The target is the putative beta-lactamase-inhibitor-like PepSY-like domain-containing protein.

Target sequence: MKYVFSFVLSFIVVSFSAKAQQLFSVPDIVKQTFDKQYPDAQDLKWTNGLDNHAVRFTLGERKLKANYAPKGDWISTEEQVKMETLPEVVQEGFKNSKYKDWAVKDVVAVTKPRENANEYFIIVQKSAINKKKLVFDVKGRLYEELISL

Starting minibinder: QEQDDRSIFNLQEQLAELLQKLPQMAAGGEYKNPEGYAMYQYYLKQAEELKEQIKKKKEKRKEQQQ

The two are predicted to dock like this:
């Protein structure tokens, strides 16, 4: 019991609060890169990751998240999409995986500066605590399985 | 290699999510029952494993650049 409370207190002290992260300014070069790339974006919400700046935004009904390096380089853009819009090889990769019968909760297309580095996330859930983010490459290979909150 | 760079970013994003979620779980008192305690400990373990995976991939990337 003492070690449980010690771990909790130690972890809380080291964690950055969401409020503190929102107080960090976004570099002008990042905002300039974003504005040039997505001039029609609406509903902007900036967040800071461990080593990046992210912005969630909309383009009409499309829901997106763009990620930038601190020096302004574009890293990736995530878009919430439907399964049927994914490349057929990705849809087949999912159907051939051990997760084919898990509930699909979300589907995300990830575009990158080089098209062959594009990724596709399929968020699947079996139970309240068993939720995964499946990462597929452009050839439909499942190459990474991440937890999902 | 390029695959390692993509994996490092995705792992860092997942770690950032866990680091935001854990204080919220502690503040909500979810760890006060056995099921909530197990979930909290599971996420703590996942965060430590992510830190180690990121470290290993960064070391591999550094070796490949020499």
């Amino acid at each position: 019991m003492k070690y449980v409370f010690s771990f909790v207190l130690s972890f809380i002290v080291v964690s950055f609060s969401a409020k503190a992260q929102q107080l960090f300014s976004v570099p002008d070069i990042v905002k300039q890169t974003f504005d040039k790339q997505y001039p029609d974006a609406q509903d902007l919400k900036w967040t800071n990751g461990l080593d990046n700046h992210a912005v969630r935004f909309t383009l009409g009904e499309r829901k997106l998240k763009a990620n930038y390096a601190p020096k302004g380089d574009w890293i990736s853009t995530e878009e919430q999409v439907k399964m049927e819009t994914l490349p057929e090889v990705v849809q087949e990769g999912f159907k051939n995986s051990k997760y084919k019968d898990w509930a699909v909760k979300d589907v995300v297309a990830v575009t990158k500066p080089r098209e062959n580095a594009n990724e596709y996330f399929i968020i699947v859930q079996k139970s309240a605590i068993n939720k995964k983010k499946l990462v597929f490459d452009v050839k439909g290979r499942l190459y990474e399985e991440l937890i999902s909150l | 290699q390029e695959q390692d760079d993509r994996s490092i970013f995705n792992l860092q994003e997942q770690l950032a999510e866990l680091l935001q979620k854990l204080p919220q779980m502690a503040a909500g008192g979810e760890y006060k029952n056995p099921e909530g305690y197990a979930m909290y400990q599971y996420y703590l373990k996942q965060a430590e494993e992510l830190k180690e995976q990121i470290k290993k991939k960064k070391e591999k990337r550094k070796e490949q650049q020499q």

All structures and outcomes here are computed rather than measured, so real binding may differ.

Q: After the binder change N10L, does predicted binding go down?

A: No, it stays about level. In the binder's first helix, Asn10 hydrogen-bonds to target Glu119, whereas leucine rests against target Phe121 and Leu146. The pose shifts, and binder Arg6 leaves target Ala117 and forms a salt bridge with Glu119. Gains and losses may cancel. The starting design remains the reference, the best so far, on which each new mutant is built.

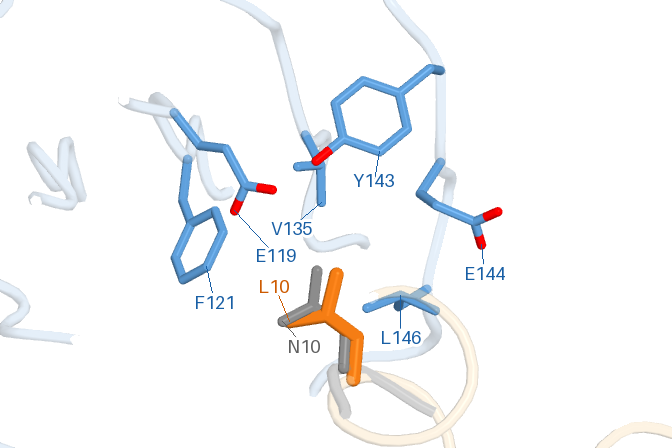
N10L, with the old side chain gray, the new one orange, and target residues including Glu119, Phe121 and Leu146 blue. Here and below, any dashes link polar atoms that lie close in one sampled model; the text follows the consensus of the predictions, so the two can differ.

Q: Is L22I with Y43K expected to enhance or reduce affinity?

A: It is expected to reduce it sharply. Binder Leu22 has no steady target contact, while Tyr43, in the second helix, lies against target Leu149. The mutant cannot be placed reliably. Putting a charge beside that leucine may be costly, but either change could be responsible.

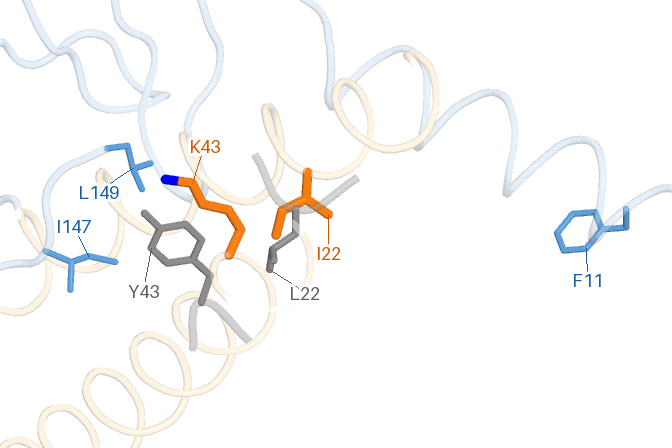
Y43K and L22I, with target Ile147 and Leu149.

Q: Where does the mutant with R6Y and Q12K stand relative to the reference?

A: Ahead in predicted binding, so both changes are kept. Binder Tyr6 still touches target Lys112 and Ala117, but gives up arginine's contact with Glu119 and its hydrogen bond to the Ala117 backbone. Binder Gln12 only grazes target Leu50, whereas lysine lies against it and forms a salt bridge with target Asp51. Lysine's long, positively tipped chain seems suited to that pair, though neither change is tested alone.

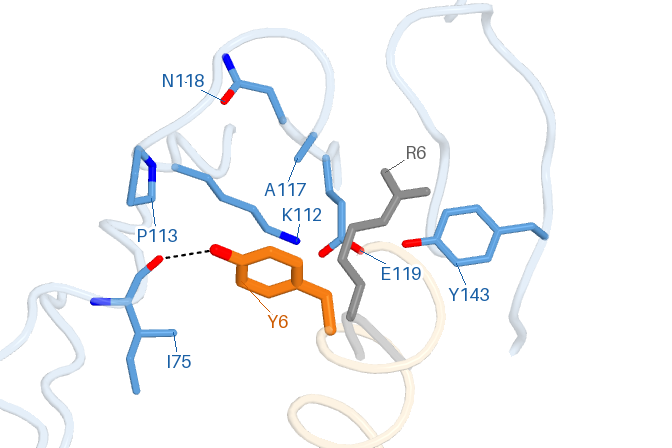
R6Y, with target Lys112, Ala117 and Glu119.

Q: Does predicted binding drop after A16H?

A: No, it holds roughly steady, and alanine stays. Binder Ala16 touches target Leu50. Histidine also reaches target Gly49 and hydrogen-bonds to the Asn48 backbone, yet the added contacts bring no clear benefit.

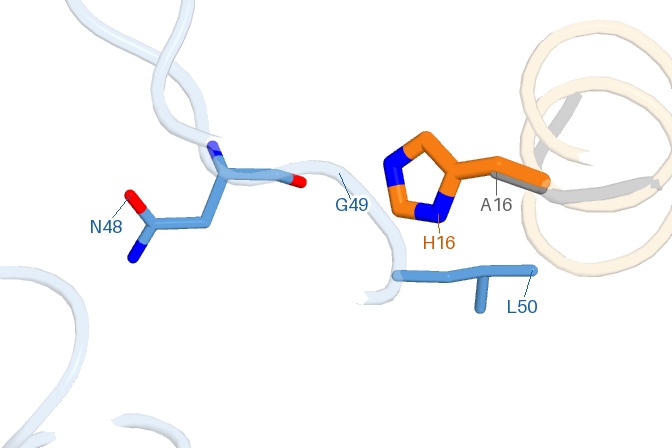
A16H, with target Asn48, Gly49 and Leu50.

Q: Should we expect Q53R to raise or lower affinity?

A: It is expected to raise it, and this mutant becomes the reference. Gln53, in the binder's second helix, has no lasting target partner. Arginine forms a salt bridge with target Glu144 and a hydrogen bond to the Glu145 backbone. Its reach and positive charge probably suit this acidic stretch of strand.

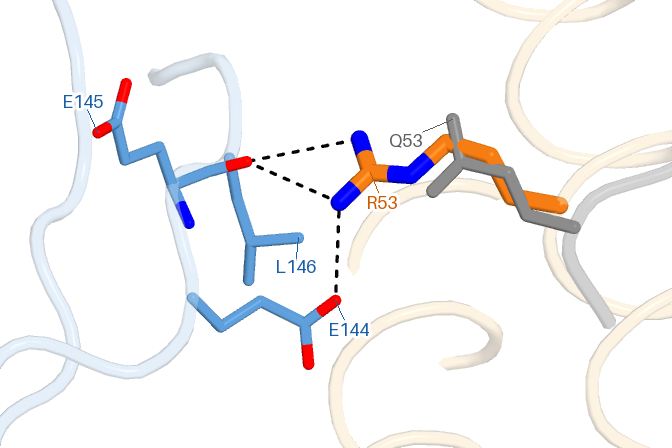
Q53R, with target Glu144, Glu145 and Leu146.

Q: How does A16Y compare with the reference?

A: It falls behind in predicted binding. Tyrosine keeps alanine's contact with target Leu50 and adds Gly49, but binder Leu15 loses that same leucine, and binder Lys12 sits less snugly against target Asp51. The bulky ring may gain its place at its neighbours' expense.

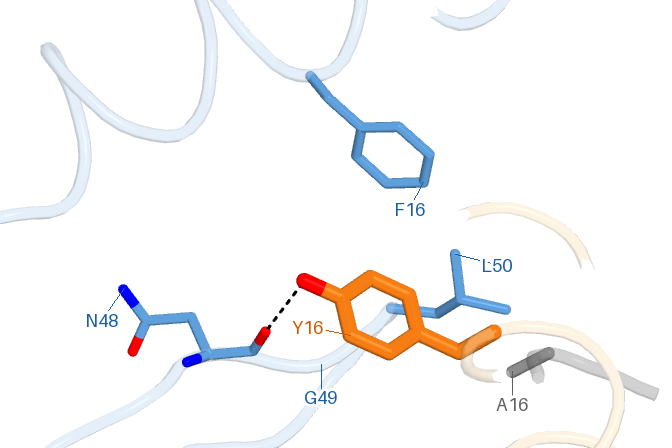
A16Y, with target Asn48, Gly49 and Leu50.

Q: With K12S and E13S together, does predicted binding go down?

A: Yes, it does. Binder Ser12 loses the salt bridge to target Asp51 and scarcely reaches Leu50. Binder Ser13 loses the hydrogen bond to target Asn52 and the salt bridge to Lys65. Serine seems too short for these partners, though this pair cannot show which loss matters.

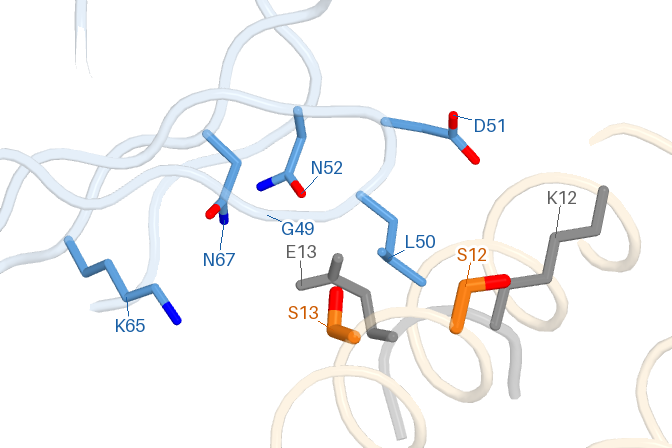
K12S and E13S, with target Leu50, Asp51, Asn52 and Lys65.

Q: Is E13V expected to strengthen or weaken binding?

A: It is expected to do neither, so glutamate stays. Valine only brushes target Asn52 and Lys65, giving up both polar bonds, but it also removes a negative charge near target Glu78, which may compensate. This hints that losing Lys12 is the larger cost in the double serine mutant.

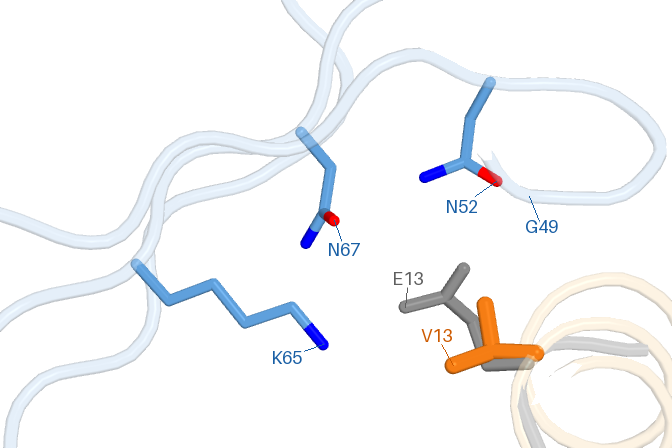
E13V, with target Asn52 and Lys65.

Q: Where does K21E stand against the reference?

A: About level in predicted binding, and it is not kept. Both lysine and glutamate lean on target Leu149, suggesting that this contact uses the side chain's carbon stem and cares little about its charge.

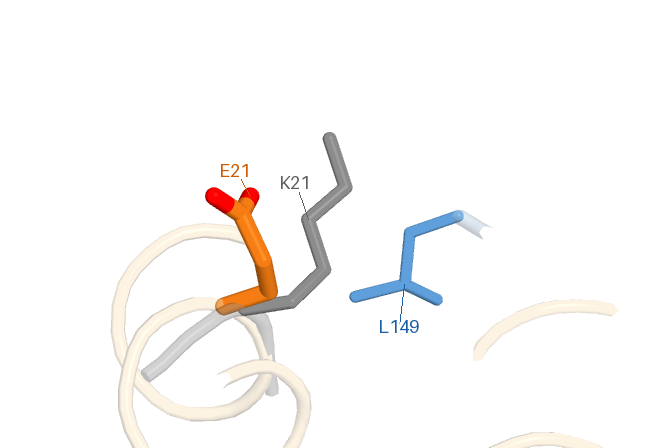
K21E, with target Leu149.

Q: Does L15I lower predicted binding?

A: Yes, it does. Both side chains at binder position 15 touch target Leu50, so the contacts do not explain the drop. Isoleucine branches closer to the backbone and may fit this helical site less comfortably.

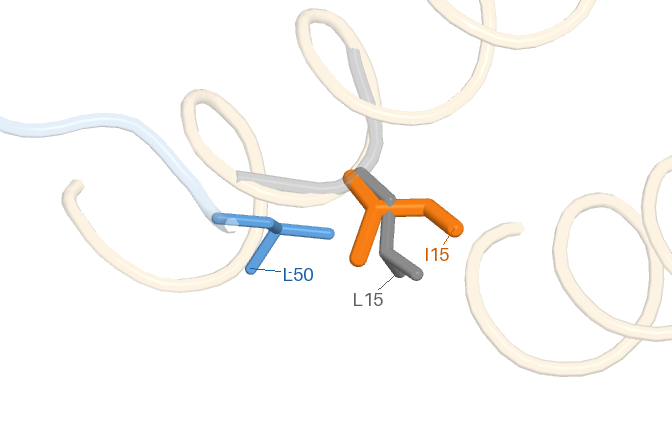
L15I, with target Leu50.

Q: Is F9I with K12E expected to help or hurt affinity?

A: It is expected to hurt greatly, and no dependable binding arrangement emerges. In the reference, binder Phe9 nestles against target Asn52, Asn67 and Ile75, while binder Lys12 pairs with target Asp51. Removing the ring and facing an aspartate with another negative charge could both contribute.

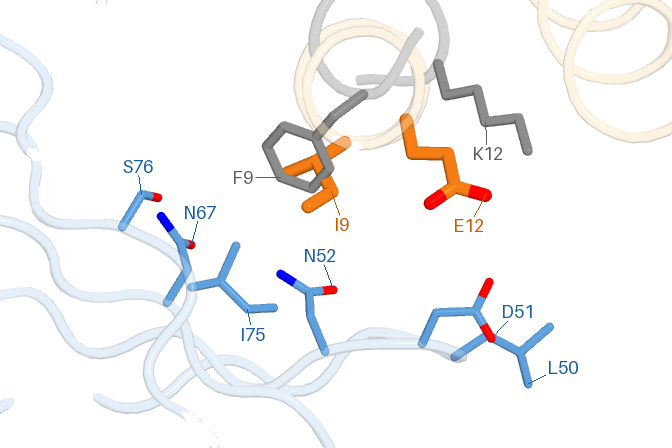
F9I and K12E, with target Asp51, Asn52, Asn67 and Ile75.

Q: Where do Q14E and R53M together leave the design?

A: Behind the reference in predicted binding. Binder Glu14 gains a salt bridge with target Lys133 but loses glutamine's hydrogen bond to the Ile147 backbone, and binder Leu18 also loses Ile147. Binder Met53 drops arginine's bonds to target Glu144 and Glu145. The new charge pair apparently cannot repay the combined losses.

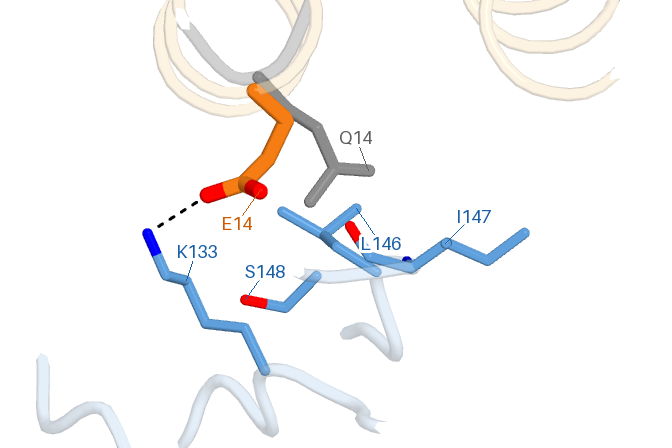
Q14E, with target Lys133, Leu146 and Ile147.

Q: After M39A and K57Q, does predicted binding decline?

A: Yes, it declines. Both changes lie in the second helix. Alanine hardly reaches target Ile129, which methionine covers, and glutamine loses lysine's faint contact with target Glu144. Binder Ser7, Leu11 and Leu18 also lose their respective contacts with target Glu144, Leu146 and Ile147, so the pair may unsettle the first helix too.

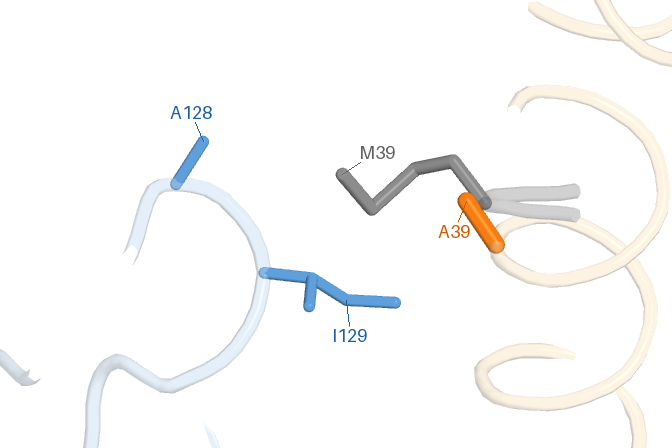
M39A, with target Ala128 and Ile129.

Q: Is L18Q expected to enhance or reduce affinity?

A: It is expected to reduce it. Binder Leu18 spans target Ile147 and Leu149. Glutamine retains only Leu149, and binder Gln14 also loses its packing against Ile147. A polar amide is probably a poorer match for this hydrophobic patch.

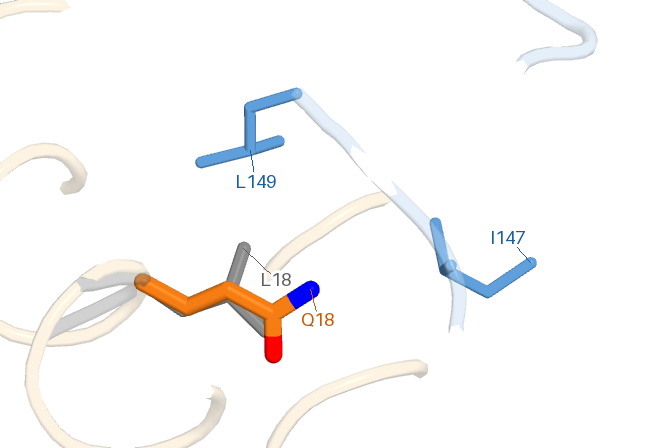
L18Q, with target Ile147 and Leu149.

Q: How does E17P fare against the reference?

A: It trails in predicted binding. Binder Glu17 only skims target Arg56 and Leu149, and proline settles more closely against Leu149. However, proline cannot donate the backbone hydrogen bond a helix needs, so strain in the first helix is a plausible cause.

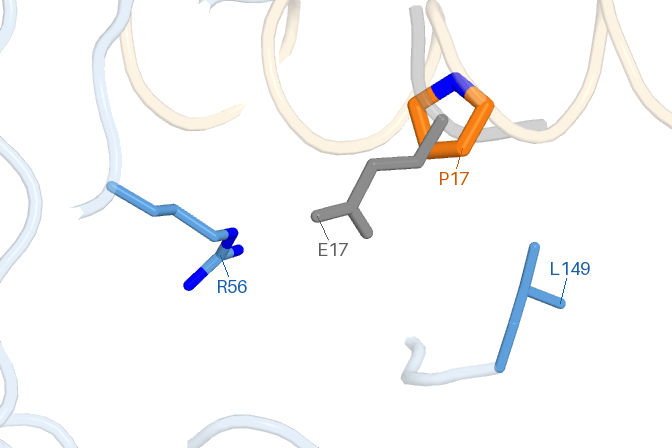
E17P, with target Arg56 and Leu149.

Q: Does predicted binding fall with Q14Y?

A: Yes, steeply. Binder Gln14 fits against target Leu146 and Ile147 and hydrogen-bonds to the latter's backbone. With tyrosine, the binder's placement becomes uncertain, perhaps because the ring is too large to sit so near the strand.

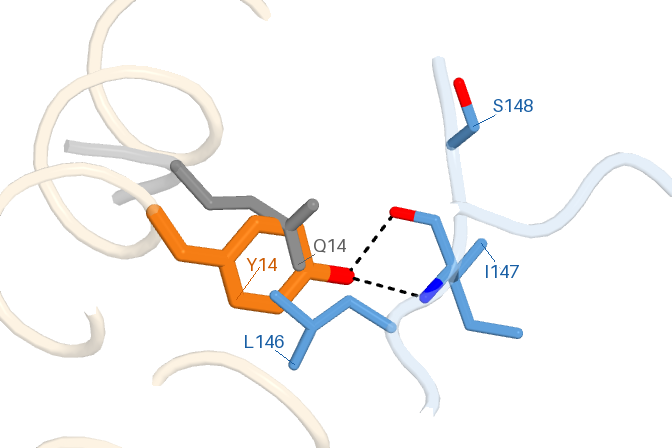
Q14Y, with target Leu146, Ile147 and Ser148.

Q: Should F9L raise or lower expected affinity?

A: It is expected to lower it. Of phenylalanine's target partners, Asn52, Asn67 and Ile75, leucine keeps only a light touch on Ile75. Binder Glu13 also loses its hydrogen bond to Asn52. The site seems to reward a broad ring beyond simple hydrophobicity.

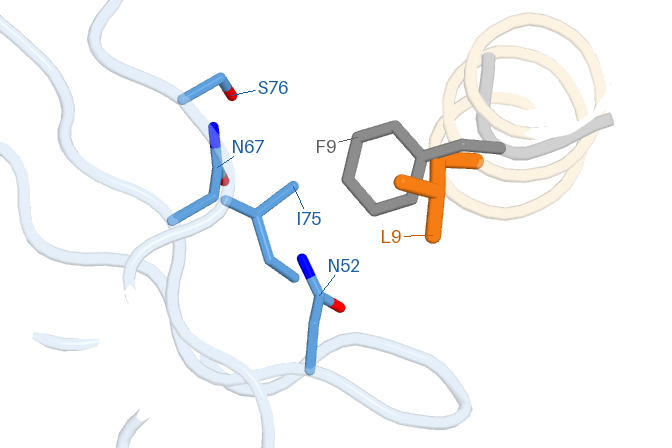
F9L, with target Asn52, Asn67 and Ile75.

Q: Where does Q14N stand relative to the reference?

A: Ahead in predicted binding, and it is carried forward. Asparagine keeps glutamine's contacts with target Leu146 and Ile147, including the backbone hydrogen bond, while binder Leu18 loses Ile147. The contacts alone do not explain the gain, but a shorter amide may make the same bond with less flexibility to give up.

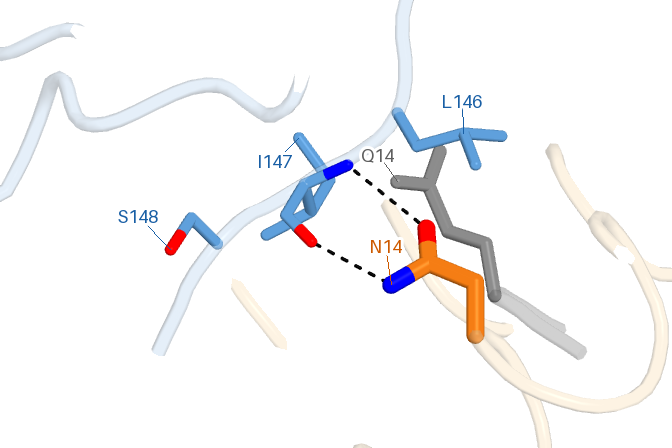
Q14N, with target Leu146, Ile147 and Ser148.

Q: After Q46L, does predicted binding go down?

A: Yes, so glutamine stays. Either side chain touches target Ile147 from the second helix, and in the mutant the binder's own Leu50 joins in. However, binder Asn14 loses target Leu146 and binder Tyr42 loses target Ile129, suggesting that added local packing disturbs the fit elsewhere.

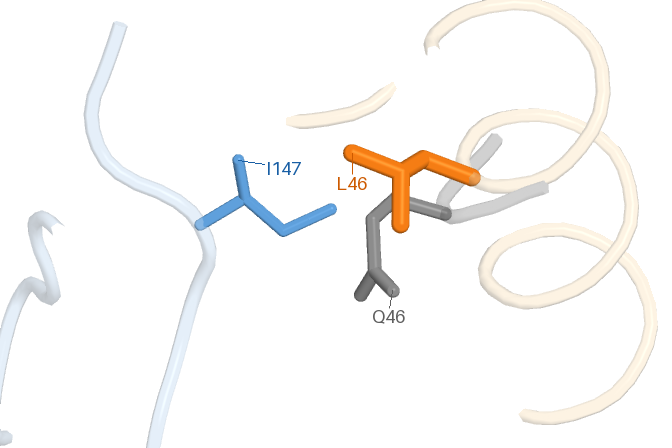
Q46L, with target Ile147.

The best design overall carries R6Y, Q12K, Q14N and Q53R, and is predicted to bind far better than the start.

Final sequence: QEQDDYSIFNLKENLAELLQKLPQMAAGGEYKNPEGYAMYQYYLKQAEELKERIKKKKEKRKEQQQ

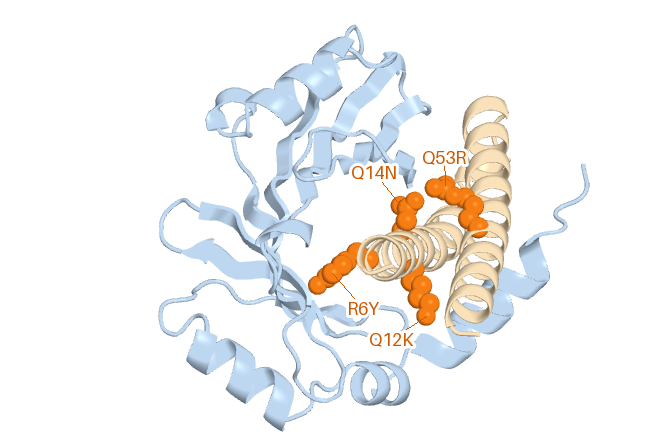
The final complex, with the target pale blue, the binder pale orange, and side chains that differ from the start as orange spheres.

Along the binder's first helix, the predictions favor an aromatic Phe9 against target Asn52, Asn67 and Ile75, and a small amide at position 14 bonded to the target's Ile147 backbone. They favor leucines at binder positions 15 and 18, against target Leu50 and Leu149 respectively. Binder Tyr6 and Lys12 are favored as a pair: in the final design the tyrosine hydrogen-bonds to the backbone of target Ile75, and the lysine pairs with target Asp51.

Along the second helix, they favor Arg53 opposite target Glu144, and glutamine over leucine at position 46. Binder Met39 and Tyr43, against target Ile129 and Leu149, look worth keeping, though each is changed only alongside another residue.

Binder positions 10, 13 and 21 show some tolerance. The predictions argue against tyrosine at 14 or 16, isoleucine at 15, proline at 17, a polar side chain at 18, and trading the ring at 9 for a smaller aliphatic group.